The target is the cellobiose-specific IIA component of the PTS system from Bacillota.

Target sequence: MEFEMIIMNLLNYSGEARSYSMEAIQFAKDGEVEKAKKSIEEAEQKISLAHKFQTSLIHSEAQGEKLSISLLLIHAEDHLMNAITIKDMATEFVDLYVRMSKISNGGC

Starting minibinder sequence: SRRELERMLAQLKALKAQAQSGQEKGKAFLELAKREGMSEELVKALENLIRNLEAEEKAAEELIADVEEMLQ

Folding the sequences together gives this model.
């Protein structure tokens, strides 16, 4: 697998996970709890796909790669790590909005 | 709770700052990829990531405002 293809897939799947995570927050804010949970599941699936490309790179033992490829790989790995953090944060916001919808109707 | 909302607000402000910094870094990596003649598919993936970061910044701004209102 070419390193450019690996980097491209890392960036794309990480980006999709980030988008699903932000979508989940918006769904939860709008009261669409099941859609929010589904979006978190999609984000997790995209992170898992990105991890498979990350793992294939570790096993490739590529030596003598150009500096530009190494820098782009570091950049792509940074975005994967950030996607995981954003997904975890989105999960917390989904939980918050669910709890708030139950409390806000307690009016007593 | 209030303490939970304050923690989440801090996380959102960090997200906003990371998205702003990431846009600057993303532009530098996009130019690197173009200079190296990398595939159009890779260049497009880098462009899409920058757009994601822009959207994340805007979403974080909206969520910050919402959480600050909840804290009032």
């Amino acid at each position: 697998m070419e390193f450019e293809m690996i980097i491209m897939n890392l960036l794309n799947y990480s980006g999709e996970a980030r988008s699903y995570s932000m979508e989940a927050i918006q769904f939860a804010k709008d009261g669409e709890v099941e859609k929010a949970k589904k979006s978190i599941e999609e984000a997790e699936q995209k992170i898992s796909l990105a991890h498979k490309f990350q793992t294939s790179l570790i096993h490739s033992e590529a030596q003598g790669e150009k500096l530009s490829i190494s820098l782009l790989l570091i950049h792509a790995e940074d975005h994967l790590m950030n996607a995981i953090t954003i997904k975890d944060m989105a999960t917390e916001f989904v939980d918050l909005y669910v709890r708030m919808s139950k409390i806000s109707n307690g009016g007593c | 709770s209030r303490r939970e909302l304050e923690r989440m607000l801090a996380q959102l402000k960090a997200l906003k700052a990371q998205a702003q910094s990431g846009q600057e870094k993303g532009k530098a990596f996009l130019e690197l990829a173009k200079r190296e003649g990398m595939s159009e598919e890779l260049v497009k993936a880098l462009e899409n990531l920058i757009r994601n970061l822009e959207a994340e910044e805007k979403a974080a701004e909206e969520l910050i405002a919402d959480v600050e209102e909840m804290l009032q």

All structures and binding outcomes described here are predicted by computation rather than measured.

The first step makes M8R+V67L in the starting binder, and predicted binding stays about the same. In binder helix 1, R8 keeps the methionine's packing against target E92, F93 and L96. It forms a salt bridge with E92, but binder R7 loses its own, and R8 lies near the like-charged target R99, so the effects may cancel. In helix 2, L67 reaches target F93 more fully than valine does. Neither mutation is kept.

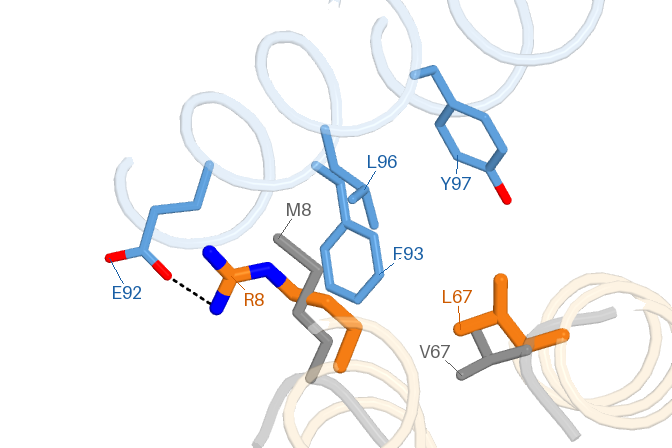
M8R+V67L, with old side chains in gray, new ones in orange, and target E92, F93, L96 and Y97 in blue. Throughout, dashed lines are the polar contacts of just the one model drawn; the text counts only contacts that most of the models share.

G22A+L71M leaves the modelled interface about as good as before. In helix 1, A22 only grazes target H79, while position 71 in helix 2 makes no lasting contact as either leucine or methionine. The starting design is retained.

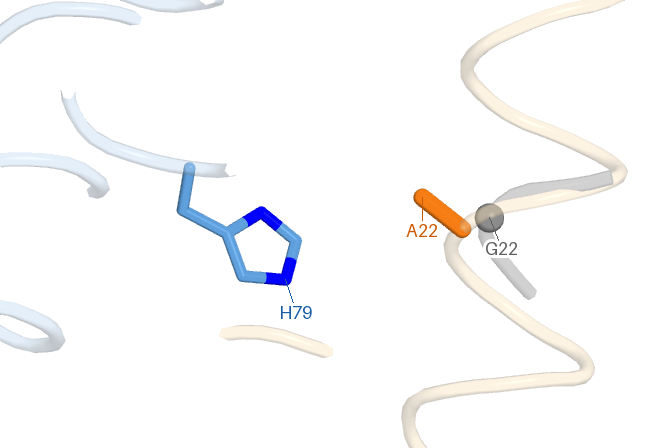
G22A beside target H79.

With A59Y, predicted binding is essentially unchanged. The helix 2 alanine hardly reaches target M22, whereas tyrosine lies against target M22, I25 and Q26 and hydrogen-bonds to Q26, including its backbone. Binder E56 loses its packing on M22, which may offset the gain, and the mutation is dropped.

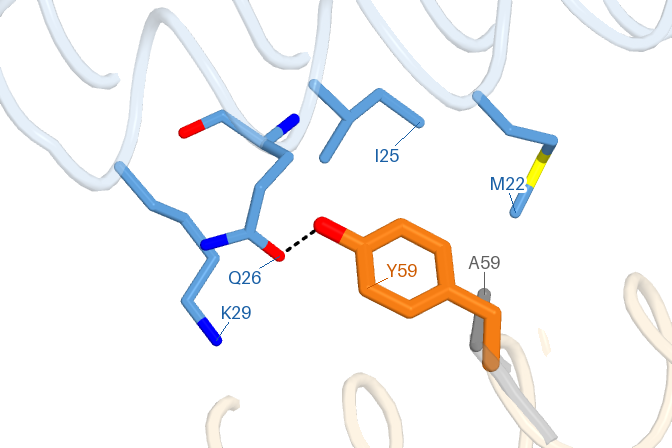
A59Y with target M22, I25, Q26 and K29.

N52Y makes no appreciable difference to predicted binding. The helix 2 asparagine hydrogen-bonds to target S19 and the backbone of target G15, and tyrosine packs against the same residues instead. The exchange appears to be an even one, and N52 stays.

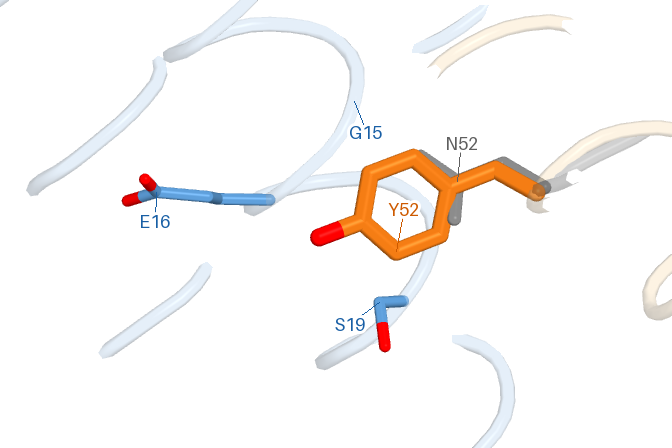
N52Y near target G15, E16 and S19.

The next step, L63Q+M70V, is predicted to bind about as well as the starting design. In helix 2, Q63 trades hydrophobic contact with target I25 for a hydrogen bond to target Y97. The shorter V70 gives up the methionine's contacts with target Y97 and M100. The pair is set aside.

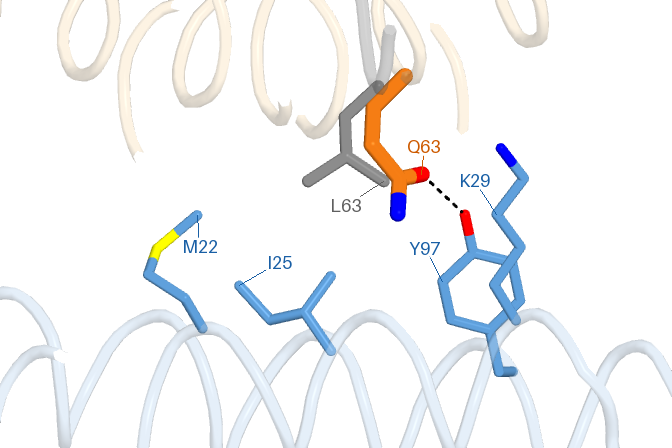
L63Q among target M22, I25, K29 and Y97.

For S39R+L49K, the modelled interface holds level. In the binder's loop, R39 keeps the backbone hydrogen bond to target E4, packs against target E4 and M5, and forms a salt bridge with target E2. In helix 2, K49 preserves the leucine's contact with target H79 and adds packing and a hydrogen bond to target H75. Binder L5, L32 and E56 lose packing, and neither mutation is adopted.

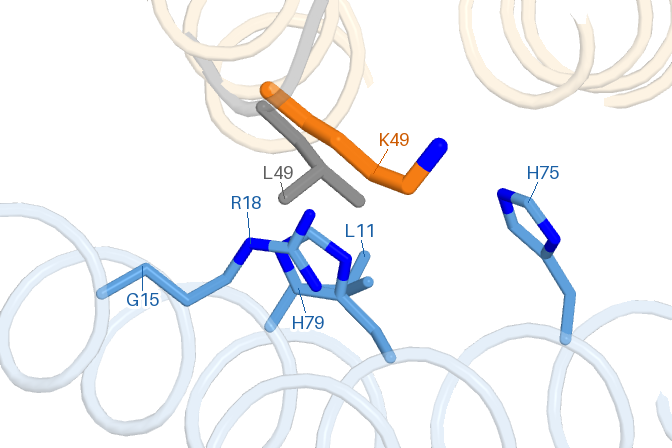
L49K with target L11, G15, R18, H75 and H79.

L42N has little effect on predicted binding. Near the start of helix 2, the leucine rests against target E4, I7 and M8, of which asparagine retains only M8. Binder L32 and M38 also lose packing, while binder L49 gains contact with target L11. The contacts do not explain why so little changes, and L42 stays.

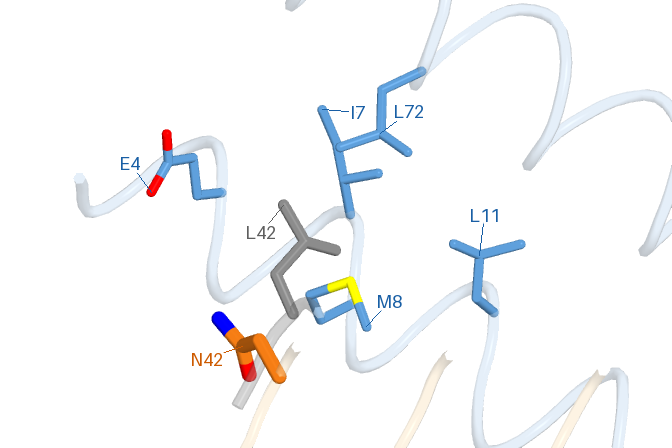
L42N facing target E4, I7, M8, L11 and L72.

L12F+L63M neither improves nor worsens the modelled interface appreciably. Both side chains keep the leucines' contacts and reach further: F12 adds target I25 to target F93, and M63 adds target K29 to I25. Binder L5 and M8 lose some packing as binder E4 gains some. The starting design remains the best design so far.

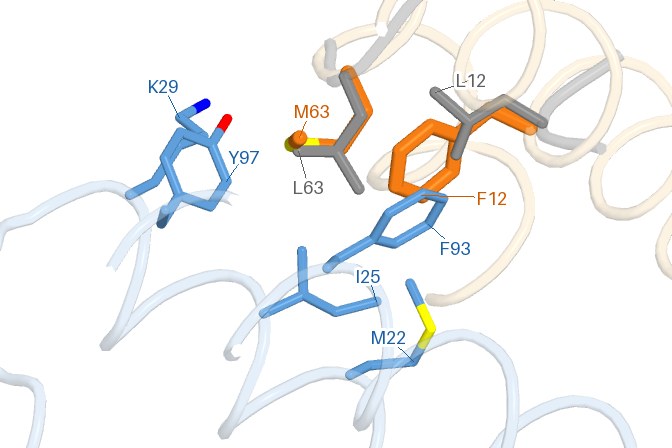
L12F+L63M with target M22, I25, K29, F93 and Y97.

With K25H+L42H, the binder is predicted to bind more weakly. Beforehand, K25 in helix 1 forms a salt bridge with target D78, and L42 sits against target E4, I7 and M8. The mutant cannot be placed reliably on the target, so its contacts are unknown. A polar, mostly uncharged ring may suit either site poorly, and both mutations are rejected.

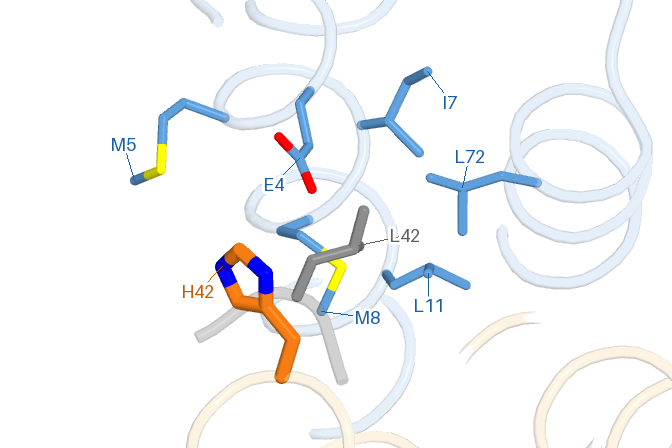
L42H with target E4, M5, I7, M8, L11 and L72.

L15F+L32V, both in helix 1, gives much the same predicted binding as the starting design. F15 meets target I86 and M89 just as leucine does, so the ring finds no new partner. V32 loses the leucine's contact with target L71 and only brushes target S68. Neither is carried forward.

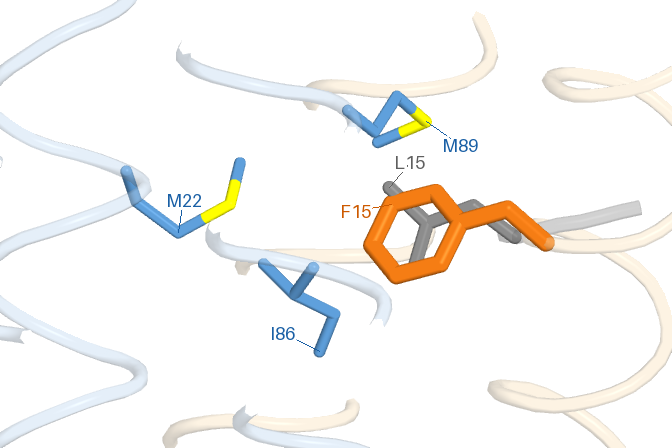
L15F beside target M22, I86 and M89.

On introducing L5G+L32E, the modelled interface improves greatly. G5 gives up packing on target L96, and E32 stays against target S68 but leaves target L71. The salt bridge from binder K25 to target D78 also disappears, as does packing of binder E56 on target M22. These losses do not explain the gain, and neither mutation can be credited alone. This becomes the best design so far.

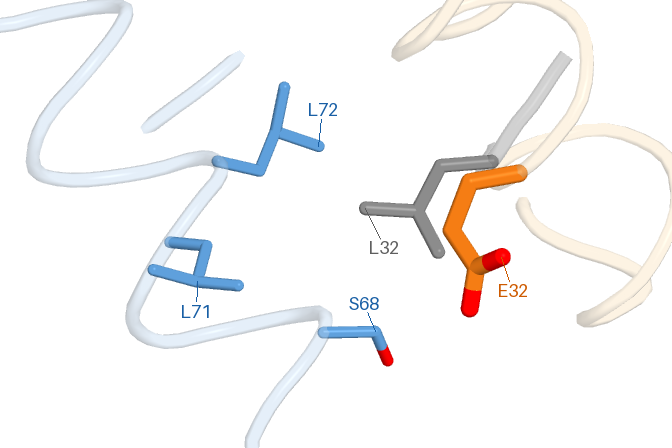
L32E near target S68, L71 and L72.

Added to that design, L12A+L15A is predicted to bind more tightly. Before the change, L12 contacts target M89 and F93, and L15 contacts target M22 and I86. Afterwards A12 only skims its partners and A15 rests on M89, while binder E56 regains target M22 and binder S39 gains a hydrogen bond to target E4. Smaller side chains may let helix 1 settle better against this hydrophobic surface. Both alanines are kept.

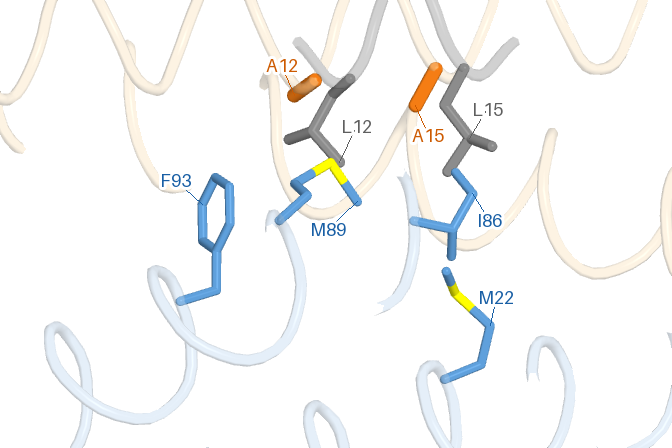
L12A+L15A opposite target M22, I86, M89 and F93.

E4Q+Q18Y brings no clear change in predicted binding. Binder Q4 sheds the glutamate's like-charge proximity to target E92 and D95, but also its salt bridge with target R99. Further along helix 1, Y18 replaces a hydrogen bond to target R18 with bonds to target D78 and H79, packing against all of these and target N82. Gains and losses may balance, and the pair is not kept.

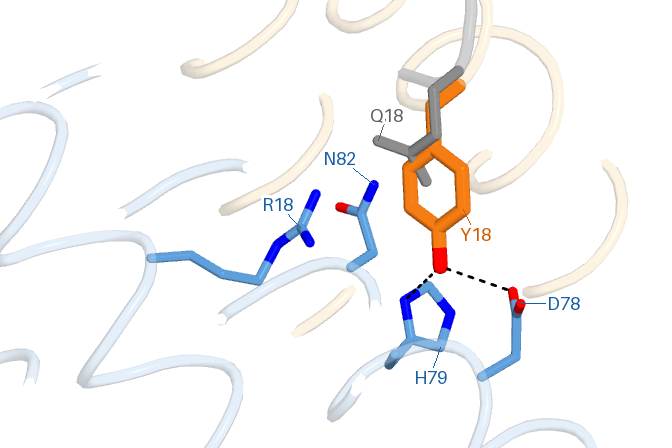
Binder Q18Y with target R18, D78, H79 and N82.

With S39E+L49Y, the modelled interface deteriorates. The loop serine's hydrogen bond to target E4 gives way to a carboxylate near that same acidic residue, a likely source of repulsion. Y49 packs against target H79 as leucine does, with no new partner for its extra bulk. Either mutation could be responsible, and both are discarded.

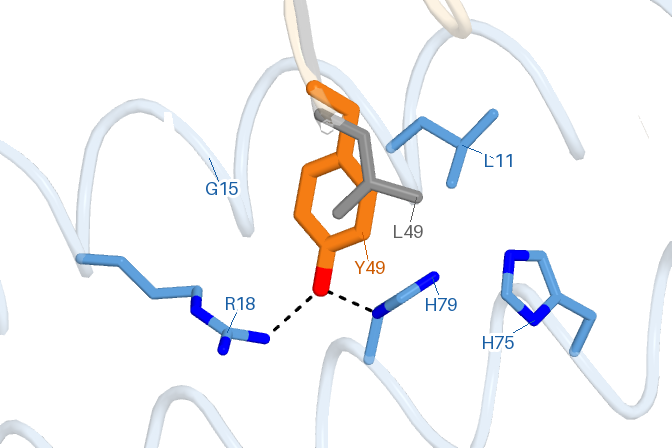
L49Y among target L11, G15, R18, H75 and H79.

L49Y+N52Q is predicted to bind more weakly than the best design so far. Here Y49 adds a hydrogen bond to target H79 and packing on target R18. Q52 contacts target G15 and bonds to its backbone, where asparagine has only a light touch. Binder Q18, however, loses its hydrogen bond to target R18. Tyrosine at 49 is common to this step and the previous one, suggesting a poor fit, though it is not isolated. The pair is rejected.

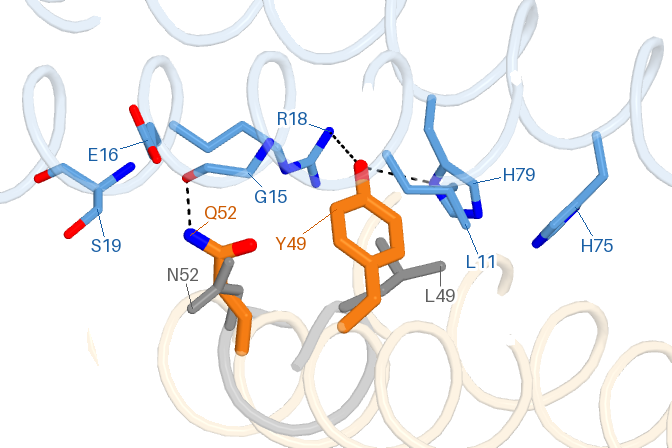
L49Y+N52Q with target G15, R18, S19, H75 and H79.

The single mutation L49E improves the modelled interface. Glutamate keeps the packing against target H79 and adds packing and a hydrogen bond to target H75. Lysine makes similar contacts in the earlier S39R+L49K step without a net gain, so a carboxylate may be the better partner for these histidines, although the surrounding sequences differ. E49 joins the best design so far.

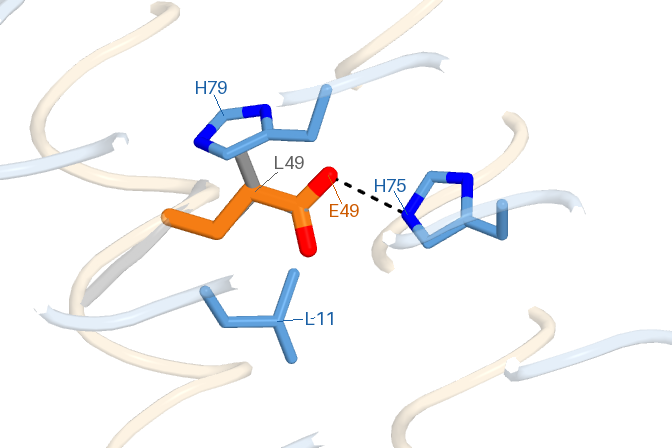
L49E beside target L11, H75 and H79.

After E41Q, predicted binding remains about where it was. At the start of helix 2, glutamate and glutamine both lie against target M8, suggesting that this contact does not depend on a negative charge. E41 is retained.

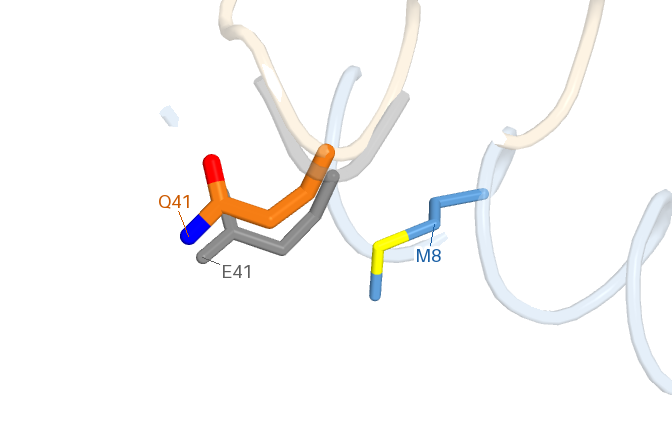
E41Q next to target M8.

With E41R+L42A, the modelled interface deteriorates sharply. R41 keeps contact with target M8 and adds target M5, but A42 loses all the leucine's packing against target E4, I7, M8 and L72. Nearby, binder E32 and E36 come away from target S68, and E36 loses a salt bridge with target K66. An unfilled space at 42 is a plausible cause, since the larger asparagine is tolerated earlier, but the arginine may contribute. Neither mutation is kept.

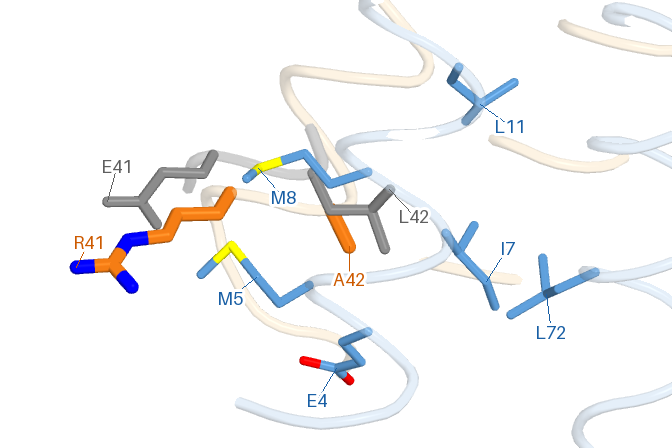
E41R+L42A with target E4, M5, I7, M8, L11 and L72.

The best design overall carries L5G+L12A+L15A+L32E+L49E. It is predicted to bind far more tightly than the starting design, and its interface is modelled with confidence.

Final sequence: SRREGERMLAQAKAAKAQAQSGQEKGKAFLEEAKREGMSEELVKALENEIRNLEAEEKAAEELIADVEEMLQ

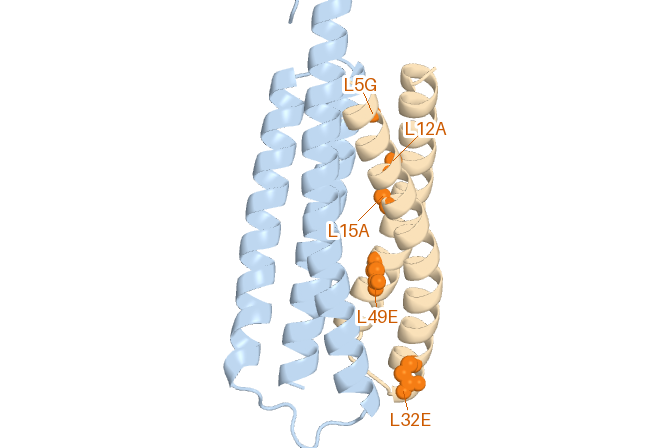
The final complex, with the target in pale blue, the binder in pale orange and side chains that differ from the start as orange spheres.

The predictions favor a two-helix binder that covers the target's hydrophobic patches and meets the polar residues between them with polar side chains. Around the loop, binder F29, M38, L42, A45 and L46 cover a patch that includes target I7, M8, L11, I69, L71 and L72. At the other end, binder M8, A15, L63, V67 and M70 cover target I25, M89, F93, L96, Y97 and M100. Alanines at binder 12 and 15 are favored as a pair, as are glycine at 5 and glutamate at 32, which together give the largest predicted gain.

Between the patches, binder position 49 does best with glutamate facing target H75 and H79, the only improvement traced to a single mutation. Binder Q18 and N52 supply hydrogen bonds to target R18 and S19. Complementary charges complete the interface: binder E4 pairs with target R99, R7 with target E92, E36 with target K66, E56 with target R18, and E62 and D66 with target K29.

The predictions argue against tyrosine at binder 49, an acidic residue at 39 beside target E4, and alanine or histidine at 42, although each is seen only alongside another mutation. They also give no reason to add aromatic bulk at binder 12, 15, 18, 52 or 59, where designs with larger rings show no gain in predicted binding even when they touch more of the target.